Biochemist: The target is a Rieske domain-containing protein from Hyphomicrobiaceae.

Target sequence: MGLDDNETAENWTVVATVPDVPINGLQEVHFGRHVILLVNFENEIRAFQGLCPHQLARLGEGMLVDDMIQCPRHLARFSLADGSCSGGWQLAPLRRYEVQIEDGNILLKDPLVALE

Starting minibinder: QRAFYFDARFSRQISALLRAAASGGSEASRQFYRYVRRLQKQNSQQVTQFVRAYENGKLTDEEFQQLMRASQRQFYRRFYSALRLYRRRKRRQ

Backbone model:
Amino acid sequence: MGLDDNETAENWTVVATVPDVPINGLQEVHFGRHVILLVNFENEIRAFQGLCPHQLARLGEGMLVDDMIQCPRHLARFSLADGSCSGGWQLAPLRRYEVQIEDGNILLKDPLVALE
Amino acid sequence: QRAFYFDARFSRQISALLRAAASGGSEASRQFYRYVRRLQKQNSQQVTQFVRAYENGKLTDEEFQQLMRASQRQFYRRFYSALRLYRRRKRRQ
Repeated sequence: MGLDDNETAENWTVVATVPDVPINGLQEVHFGRHVILLVNFENEIRAFQGLCPHQLARLGEGMLVDDMIQCPRHLARFSLADGSCSGGWQLAPLRRYEVQIEDGNILLKDPLVALE
Repeated sequence: QRAFYFDARFSRQISALLRAAASGGSEASRQFYRYVRRLQKQNSQQVTQFVRAYENGKLTDEEFQQLMRASQRQFYRRFYSALRLYRRRKRRQ
């Protein structure tokens, strides 16, 4: 019964390369029906829900402001630490996803599982 | 291939109105601010549910678009109704 030991693989799919995501920048990628935002903050790649929970503005068209993602439409901000919406806004937090880096490639788990 | 895109132009107008209401200091301003924050939370939760259903294959593209348009229309209808009431109250104060 050893067949699963060598054939069991975590399904990780390459979605971008590290150079695709500018330092202190944002990059939208698509993974199935998910819109994903890759963030390069201080040379660390993180992955978030890429659609703002208010009216689905594309967060990849926004910017980083310090350690927060700022939506381009109504300027809500979301923490890189936990995805929570800051200030007086009452928006749902952004989902976060685990990232792996292999040989300069950015990989997401397939199927996606939100961190919690 | 891009996900569904909704023009959020009205969101900038709402943000400006909320900032003005938050700094106003009157009871009418505070009531309006709290109510609109509640609307935003409810709408955000509903939108999140629709996105999750779509991502999980439970909705067709058309169904998702229809639900999102309906959600947007309901939010703005309620928002502008509340805004009209707030403006009338401000004039009397």

Structural biologist: The structures and binding effects here are model predictions, so experiments might show something different.

Biochemist: What's the likely effect of S11→D/Y54→W on the binder?

Structural biologist: Likely a gain in binding, so it becomes the incumbent. In helix 1, S11 only grazes the target, whereas D11 forms a salt bridge with target R73 and a hydrogen bond to H74. W54, in helix 2, keeps tyrosine's contacts with target R33, which also gains a salt bridge from binder D61. Pairing acids with these arginines plausibly helps, though neither substitution is tested alone.

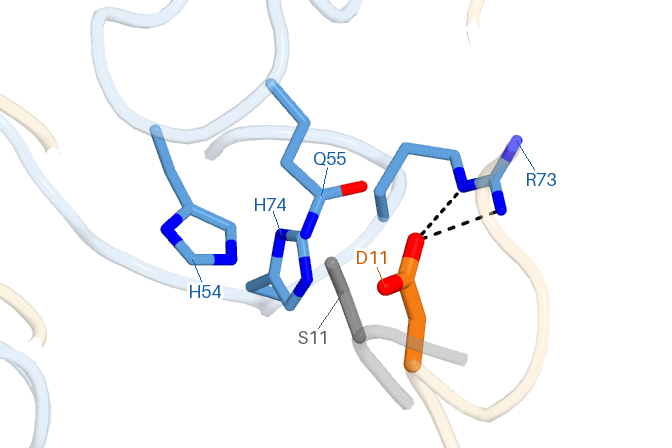
S11→D near target H54, R73 and H74, with the old side chain gray, the new one orange and target residues blue. Throughout, dashed lines are the polar contacts of just the one model drawn; some don't hold up in repeat predictions, and the text doesn't count them.

Biochemist: I need a binder at least as good as the incumbent. Does Q1→H/N43→L/S44→Y clear that bar?

Structural biologist: No, it is predicted to fall far short, with no reliable placement on the target. In helix 2, S44 had nestled against target P53 and L91 and hydrogen-bonded to the A92 backbone. Tyrosine may be too large there, but changing the lightly engaged N43 or disturbing Q1's contacts with target H30 and G32 could contribute.

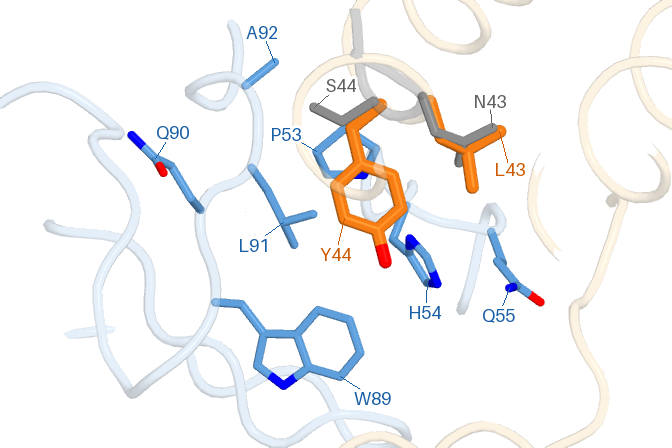
S44→Y and N43→L laid onto the earlier pose, near target P53, H54, L91 and A92.

Biochemist: What happens to binding with R37→Q/T48→M?

Structural biologist: It likely goes up, and both helix 2 substitutions are kept. Q37 preserves arginine's hydrogen bond to the target G88 backbone and its contact with Q90. T48 hardly reached the target, while the longer M48 lies against target Q49 and P53. That added packing may explain the gain.

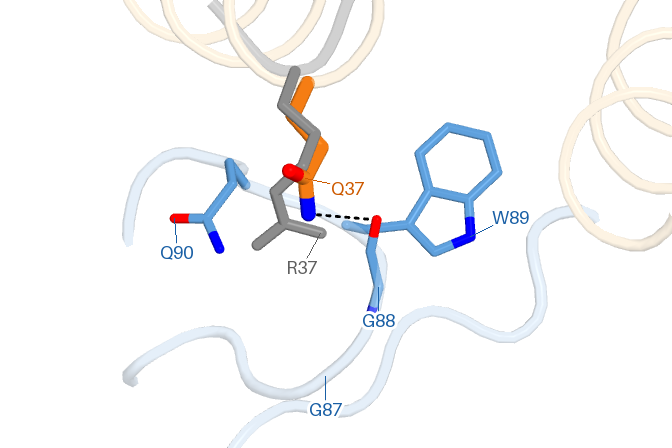
R37→Q beside target G88, W89 and Q90.

Biochemist: Does K41→N/W54→D make this a weaker binder?

Structural biologist: Yes, weaker in the prediction. N41 still contacts target Q90. D54 gains a salt bridge with target R33 but gives up tryptophan's packing against it, suggesting that a broad ring serves better than a charge here. Binder R2 and R52 also end up near target arginines, which may add repulsion.

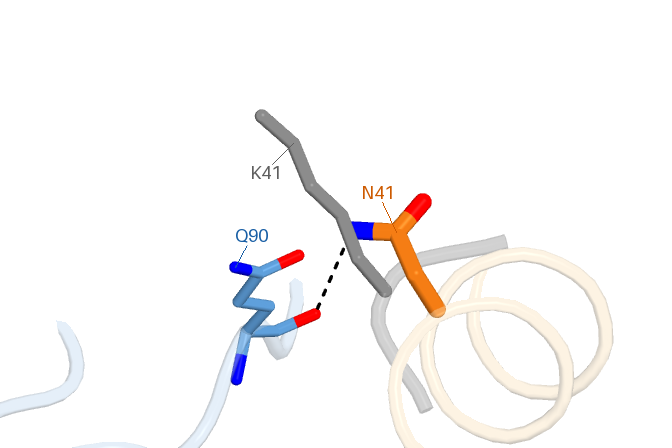
K41→N beside target Q90.

Biochemist: Would you classify Q40→F/S44→E as affinity-enhancing, affinity-reducing or neutral?

Structural biologist: Affinity-reducing, as modelled. In helix 2, F40 leans on target H54 instead of W89. E44 still touches target L91 but loses P53 and the hydrogen bond to A92, and binder K41 leaves target Q90. A long, charged side chain may fit poorly where serine sat.

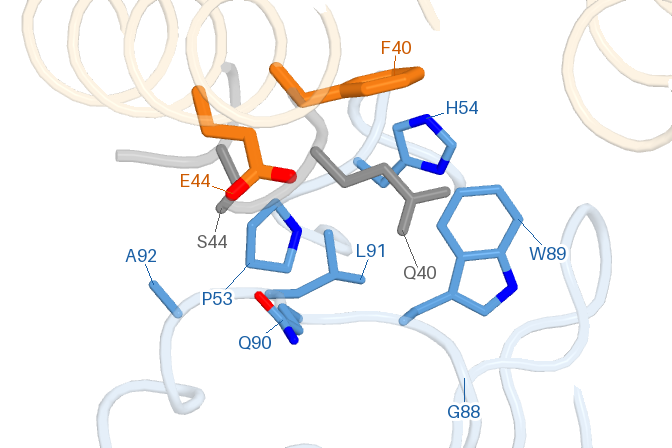
S44→E and Q40→F among target P53, H54, W89, L91 and A92.

Biochemist: What's the likely effect of F6→I/S44→N?

Structural biologist: Likely a loss in binding. F6, in the N-terminal loop, had only slight contact, and I6 has none that persists. N44 keeps target P53 but loses L91 and A92, while binder Q37 and K41 lose their hydrogen bonds to the target backbone. Even this modest enlargement at 44 may unsettle the helix.

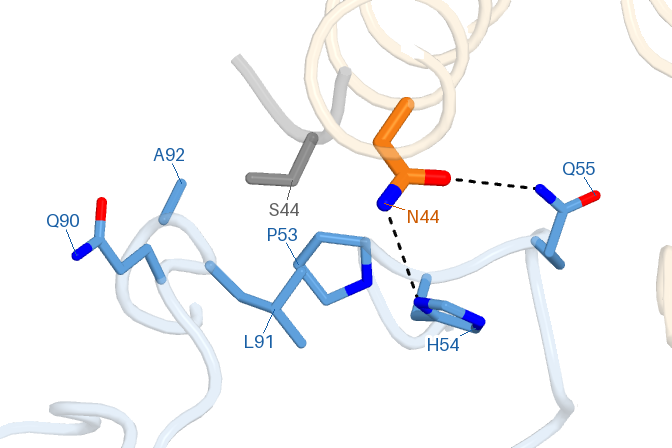
S44→N near target P53, L91 and A92.

Biochemist: Does Q1→M/F6→P/V51→L at least match the incumbent?

Structural biologist: Yes, it is predicted to surpass it, and takes its place. Position 1 stays off the target and position 6 still only brushes it. In helix 2, V51 touched target L56; the longer leucine reaches the target's own L51, while binder F64 settles against L56. Better coverage of these two hydrophobic residues is a plausible explanation.

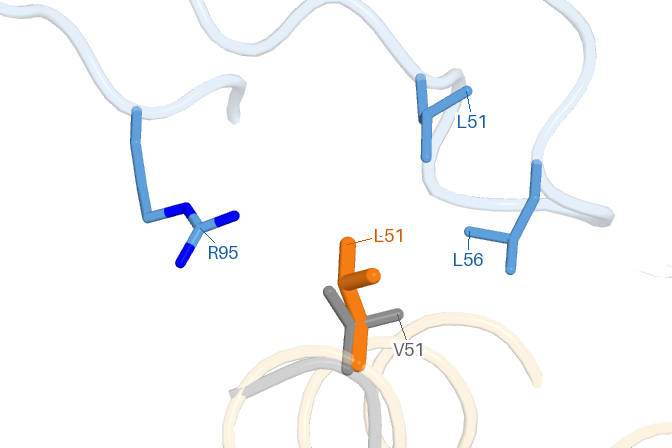
V51→L near target L51, L56 and R95.

Biochemist: What happens to binding with Q40→M/T60→S?

Structural biologist: It likely stays put, so the incumbent stands. M40 keeps glutamine's contact with target W89 and adds H54 and L91, while loop position 60 stays clear of the target. The contacts don't explain why the extra packing brings no benefit.

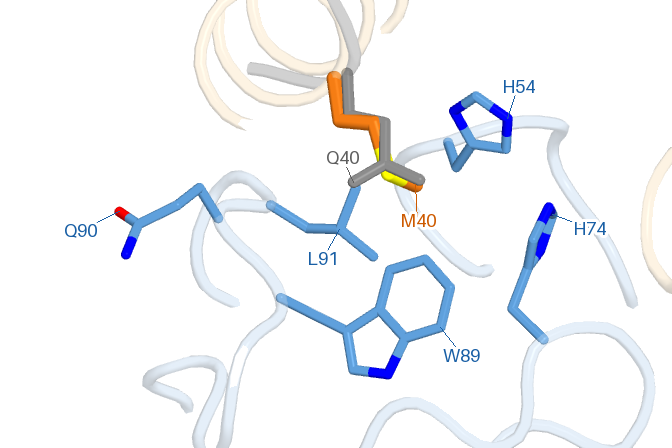
Q40→M among target H54, W89 and L91.

Biochemist: Is the L51→R/F64→M variant a weaker binder?

Structural biologist: Yes, it is expected to be much weaker, and no trustworthy complex emerges. Binder L51 and F64, the latter in helix 3, had covered target L51 and L56. Arginine would bring positive charge to that greasy patch, near target R95, and methionine lacks the flat ring. Either could be responsible.

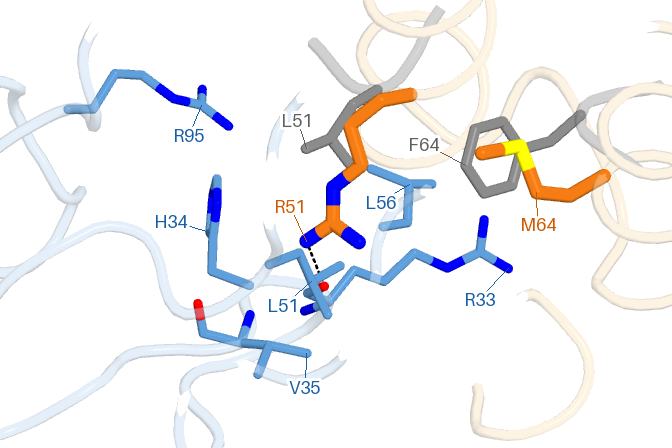
L51→R and F64→M near target L51, L56 and R95.

Biochemist: How would you classify P6→D/E55→D/F64→D?

Structural biologist: As affinity-reducing in the prediction. D6 gains a salt bridge with target R73, and D55, in helix 2, retains glutamate's contacts with target H34 and R95. But D64 abandons target L56, and binder D61 loses its bridge to R33. Replacing a hydrophobic ring with an acid probably costs more than the new ion pair returns.

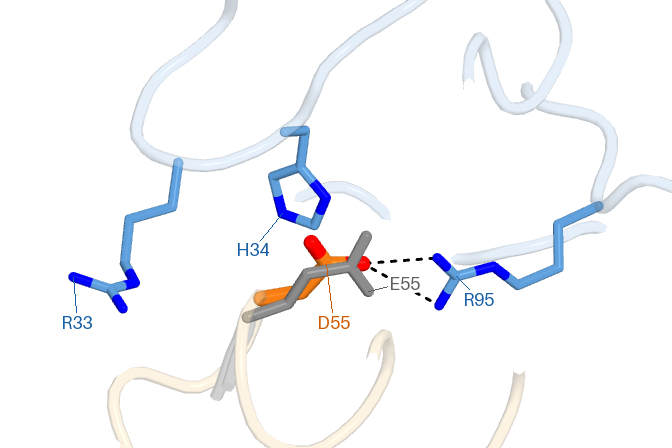
E55→D near target R33, H34 and R95.

Biochemist: What's the likely effect of A8→P/K41→R/M68→Q?

Structural biologist: Likely no real change, and none is kept. Position 8 still skims target R73, and R41 holds Q90 as lysine did, with a bond between backbones. In helix 3, Q68 stays against target L56 and adds a hydrogen bond to the Q55 backbone. The lost contact between binder L51 and target L51 may offset that.

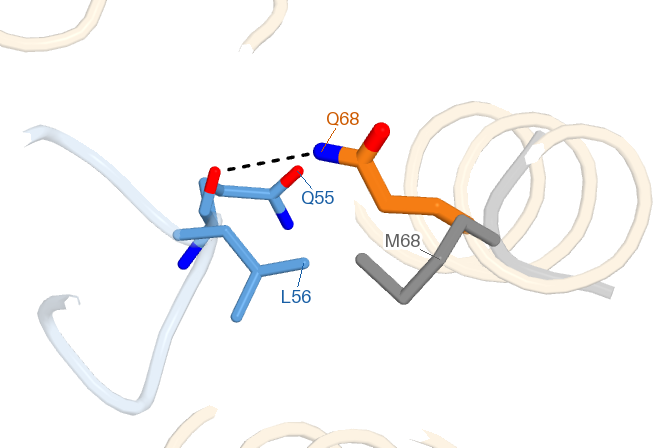
M68→Q beside target Q55 and L56.

Biochemist: Is R2→Q/Q72→H at least as good as the incumbent?

Structural biologist: Yes, it is predicted to match it, without replacing it. Q2 removes a positive charge near target R58, while H72, in helix 3, gives up glutamine's hydrogen bond and close contact with target Q55. The effects may cancel, or both may be small.

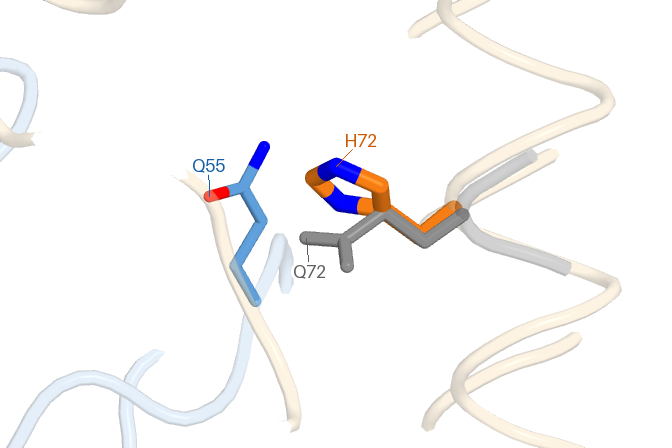
Q72→H beside target Q55.

Biochemist: What happens to binding with F4→Y/A8→Q/E55→K?

Structural biologist: It likely drops sharply, leaving no dependable binding arrangement. F4 and A8 were at the fringe of the interface, but E55 lay against target H34 and paired with R95. Turning that attraction into repulsion is the leading suspect, though it isn't isolated.

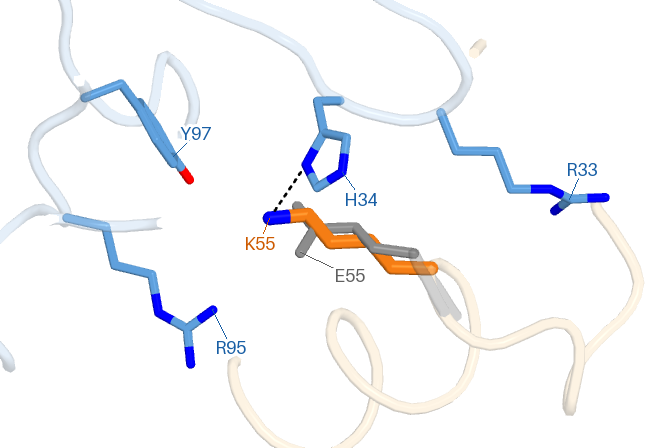
E55→K near target R33, H34 and R95.

Biochemist: Does R2→K/L17→V/F75→Y weaken binding?

Structural biologist: No, the prediction is stronger binding, making this the incumbent. In helix 3, Y75 keeps phenylalanine's ring against target H54 and adds a hydrogen bond, a natural use for its hydroxyl. K2 no longer sits near target R58, and position 17 remains off the interface. Binder Q40 also gains a bond to the target Q90 backbone, so the credit may be shared.

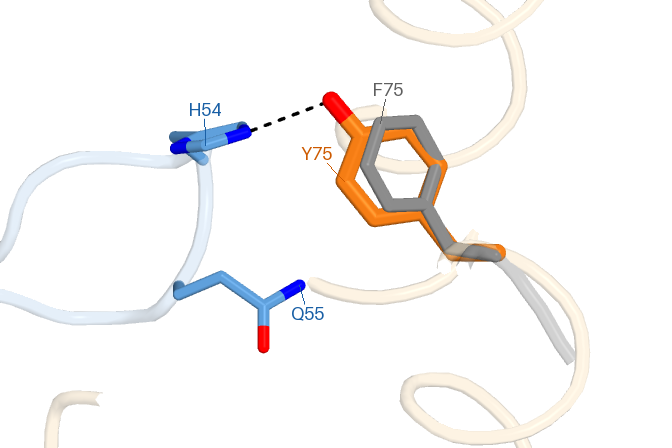
F75→Y beside target H54 and Q55.

Biochemist: Is E55→Q/F64→V affinity-enhancing, affinity-reducing or neutral?

Structural biologist: Strongly affinity-reducing, as computed. Q55 on the binder still touches target H34 and now bonds to the R33 backbone, but without a charge it loses the salt bridge to R95. The small V64 no longer reaches target L56. Both losses probably matter, and binder K41 and M48 shed contacts too.

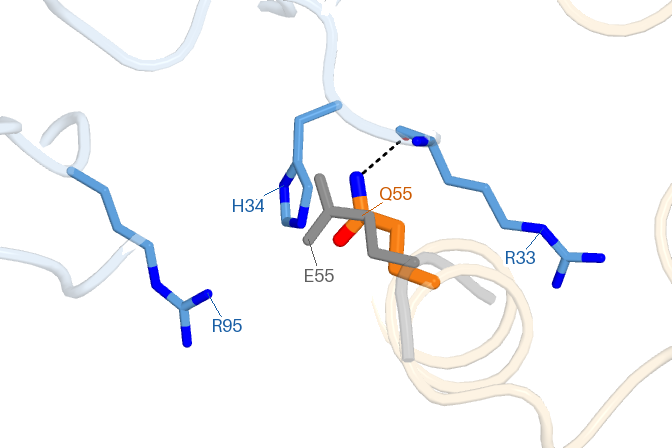
E55→Q near target R33, H34 and R95.

Biochemist: What's the likely effect of L51→A/Q72→H?

Structural biologist: Likely a large loss in binding. Binder A51 touches target L56 but no longer L51, H72 again loses the bond to target Q55, and contacts with target Q90 thin out. Since H72 was tolerated in an earlier combination, removing leucine's hydrophobic bulk is the likelier cause.

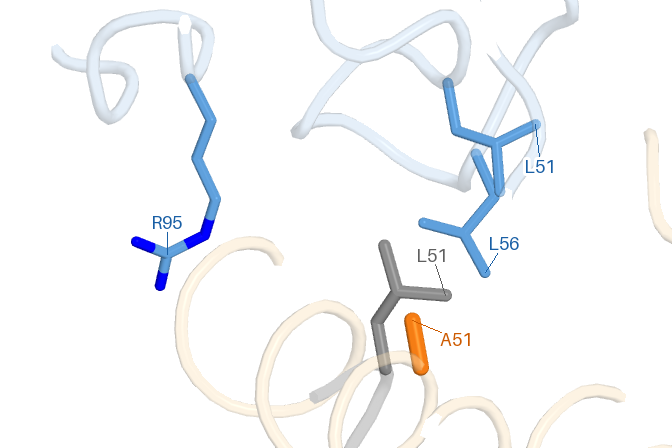
L51→A near target L51, L56 and R95.

Biochemist: Does Q40→L/Q72→M reach the incumbent's level?

Structural biologist: No, it is predicted to fall short. L40 touches target H54 and W89 but cannot make glutamine's hydrogen bond to the Q90 backbone. M72 likewise keeps contact with target Q55 without the bond. Binder N43 and Y75 lose hydrogen bonds as well, and although Y76 gains one, the thinner polar network may explain the decline.

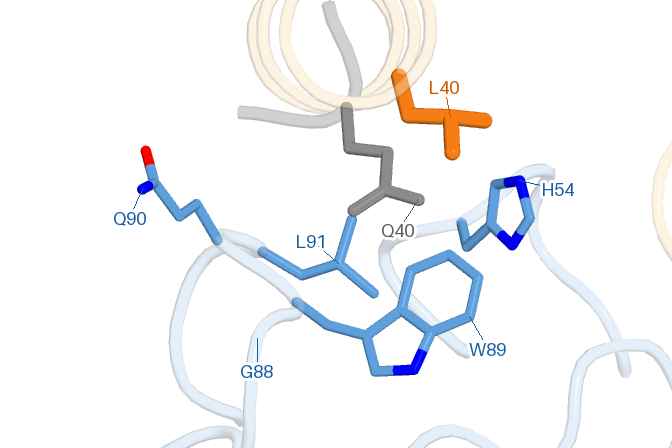
Q40→L among target H54, W89 and Q90.

Biochemist: What happens to binding with N43→Q/W54→Q/L59→D?

Structural biologist: It likely goes down. The longer Q43 loses asparagine's hydrogen bond to target Q55. Q54 scarcely meets target R33, loop residue D59 loses leucine's backbone bond to it, and binder D61's salt bridge goes too. Dismantling the hold on R33 is a plausible cause.

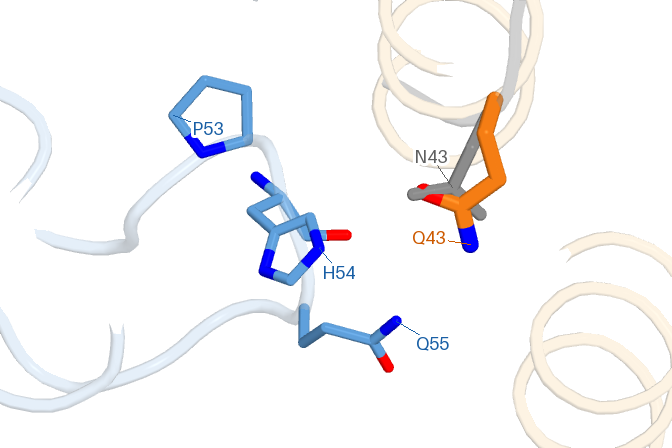
N43→Q near target P53, H54 and Q55.

Biochemist: Does Q13→L/S44→T give a weaker binder?

Structural biologist: No, a stronger one is predicted, and both substitutions are kept. T44 retains serine's bond to the target A92 backbone and its contact with L91, and adds a bond to the P53 backbone and packing against A92. Threonine seems to fill the space while preserving the hydroxyl that the other replacements lacked or held much farther out. Position 13, in helix 1, makes no lasting target contact, though leucine could help indirectly by stabilizing the helix.

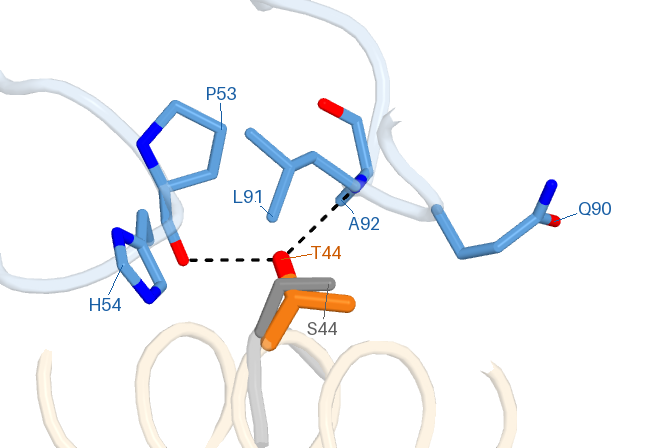
S44→T among target P53, L91 and A92.

Biochemist: Which design is best overall?

Structural biologist: The incumbent after that step, with a confidently modelled interface and far better predicted binding than the start.

Its sequence: MKAFYPDARFDRLISAVLRAAASGGSEASRQFYRYVQRLQKQNTQQVMQFLRAWENGKLTDEEFQQLMRASQRQYYRRFYSALRLYRRRKRRQ

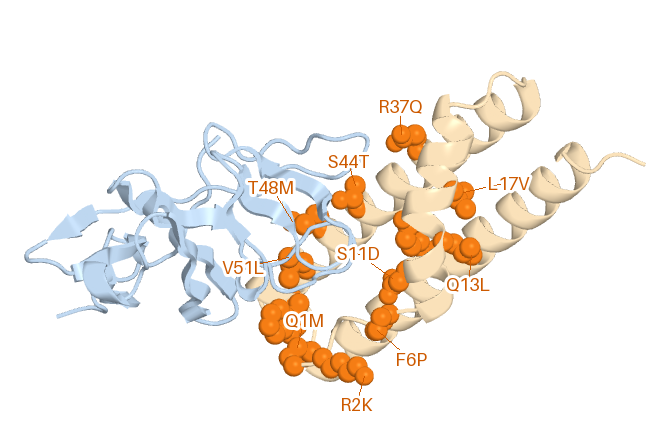
The whole final complex, with the target pale blue, the binder pale orange and side chains that differ from the start as orange spheres.

Biochemist: What does this target want from a binder?

Structural biologist: The predictions favor acids facing its arginines: binder D11 at R73, E55 at R95 and D61 at R33. They also favor substantial hydrophobic side chains, with binder M48 against target P53, and leucine at 51 and phenylalanine at 64 around the target's L51 and L56. Rings suit binder positions 54 and 75, with tryptophan along target R33 and tyrosine bonding to H54. Position 44 appears to need a small hydroxyl side chain, preferably threonine, while the amides of binder Q37, Q40, N43 and Q72 supply hydrogen bonds around it and along the interface.

The predictions disfavor variants that enlarge 44 beyond threonine, remove or reverse the charge at 55, shrink or charge 51, or lose the ring at 54 or 64. An extra contact is no guarantee of improvement, especially when it costs an existing one. Because the substitutions came in groups, each of these preferences remains an inference.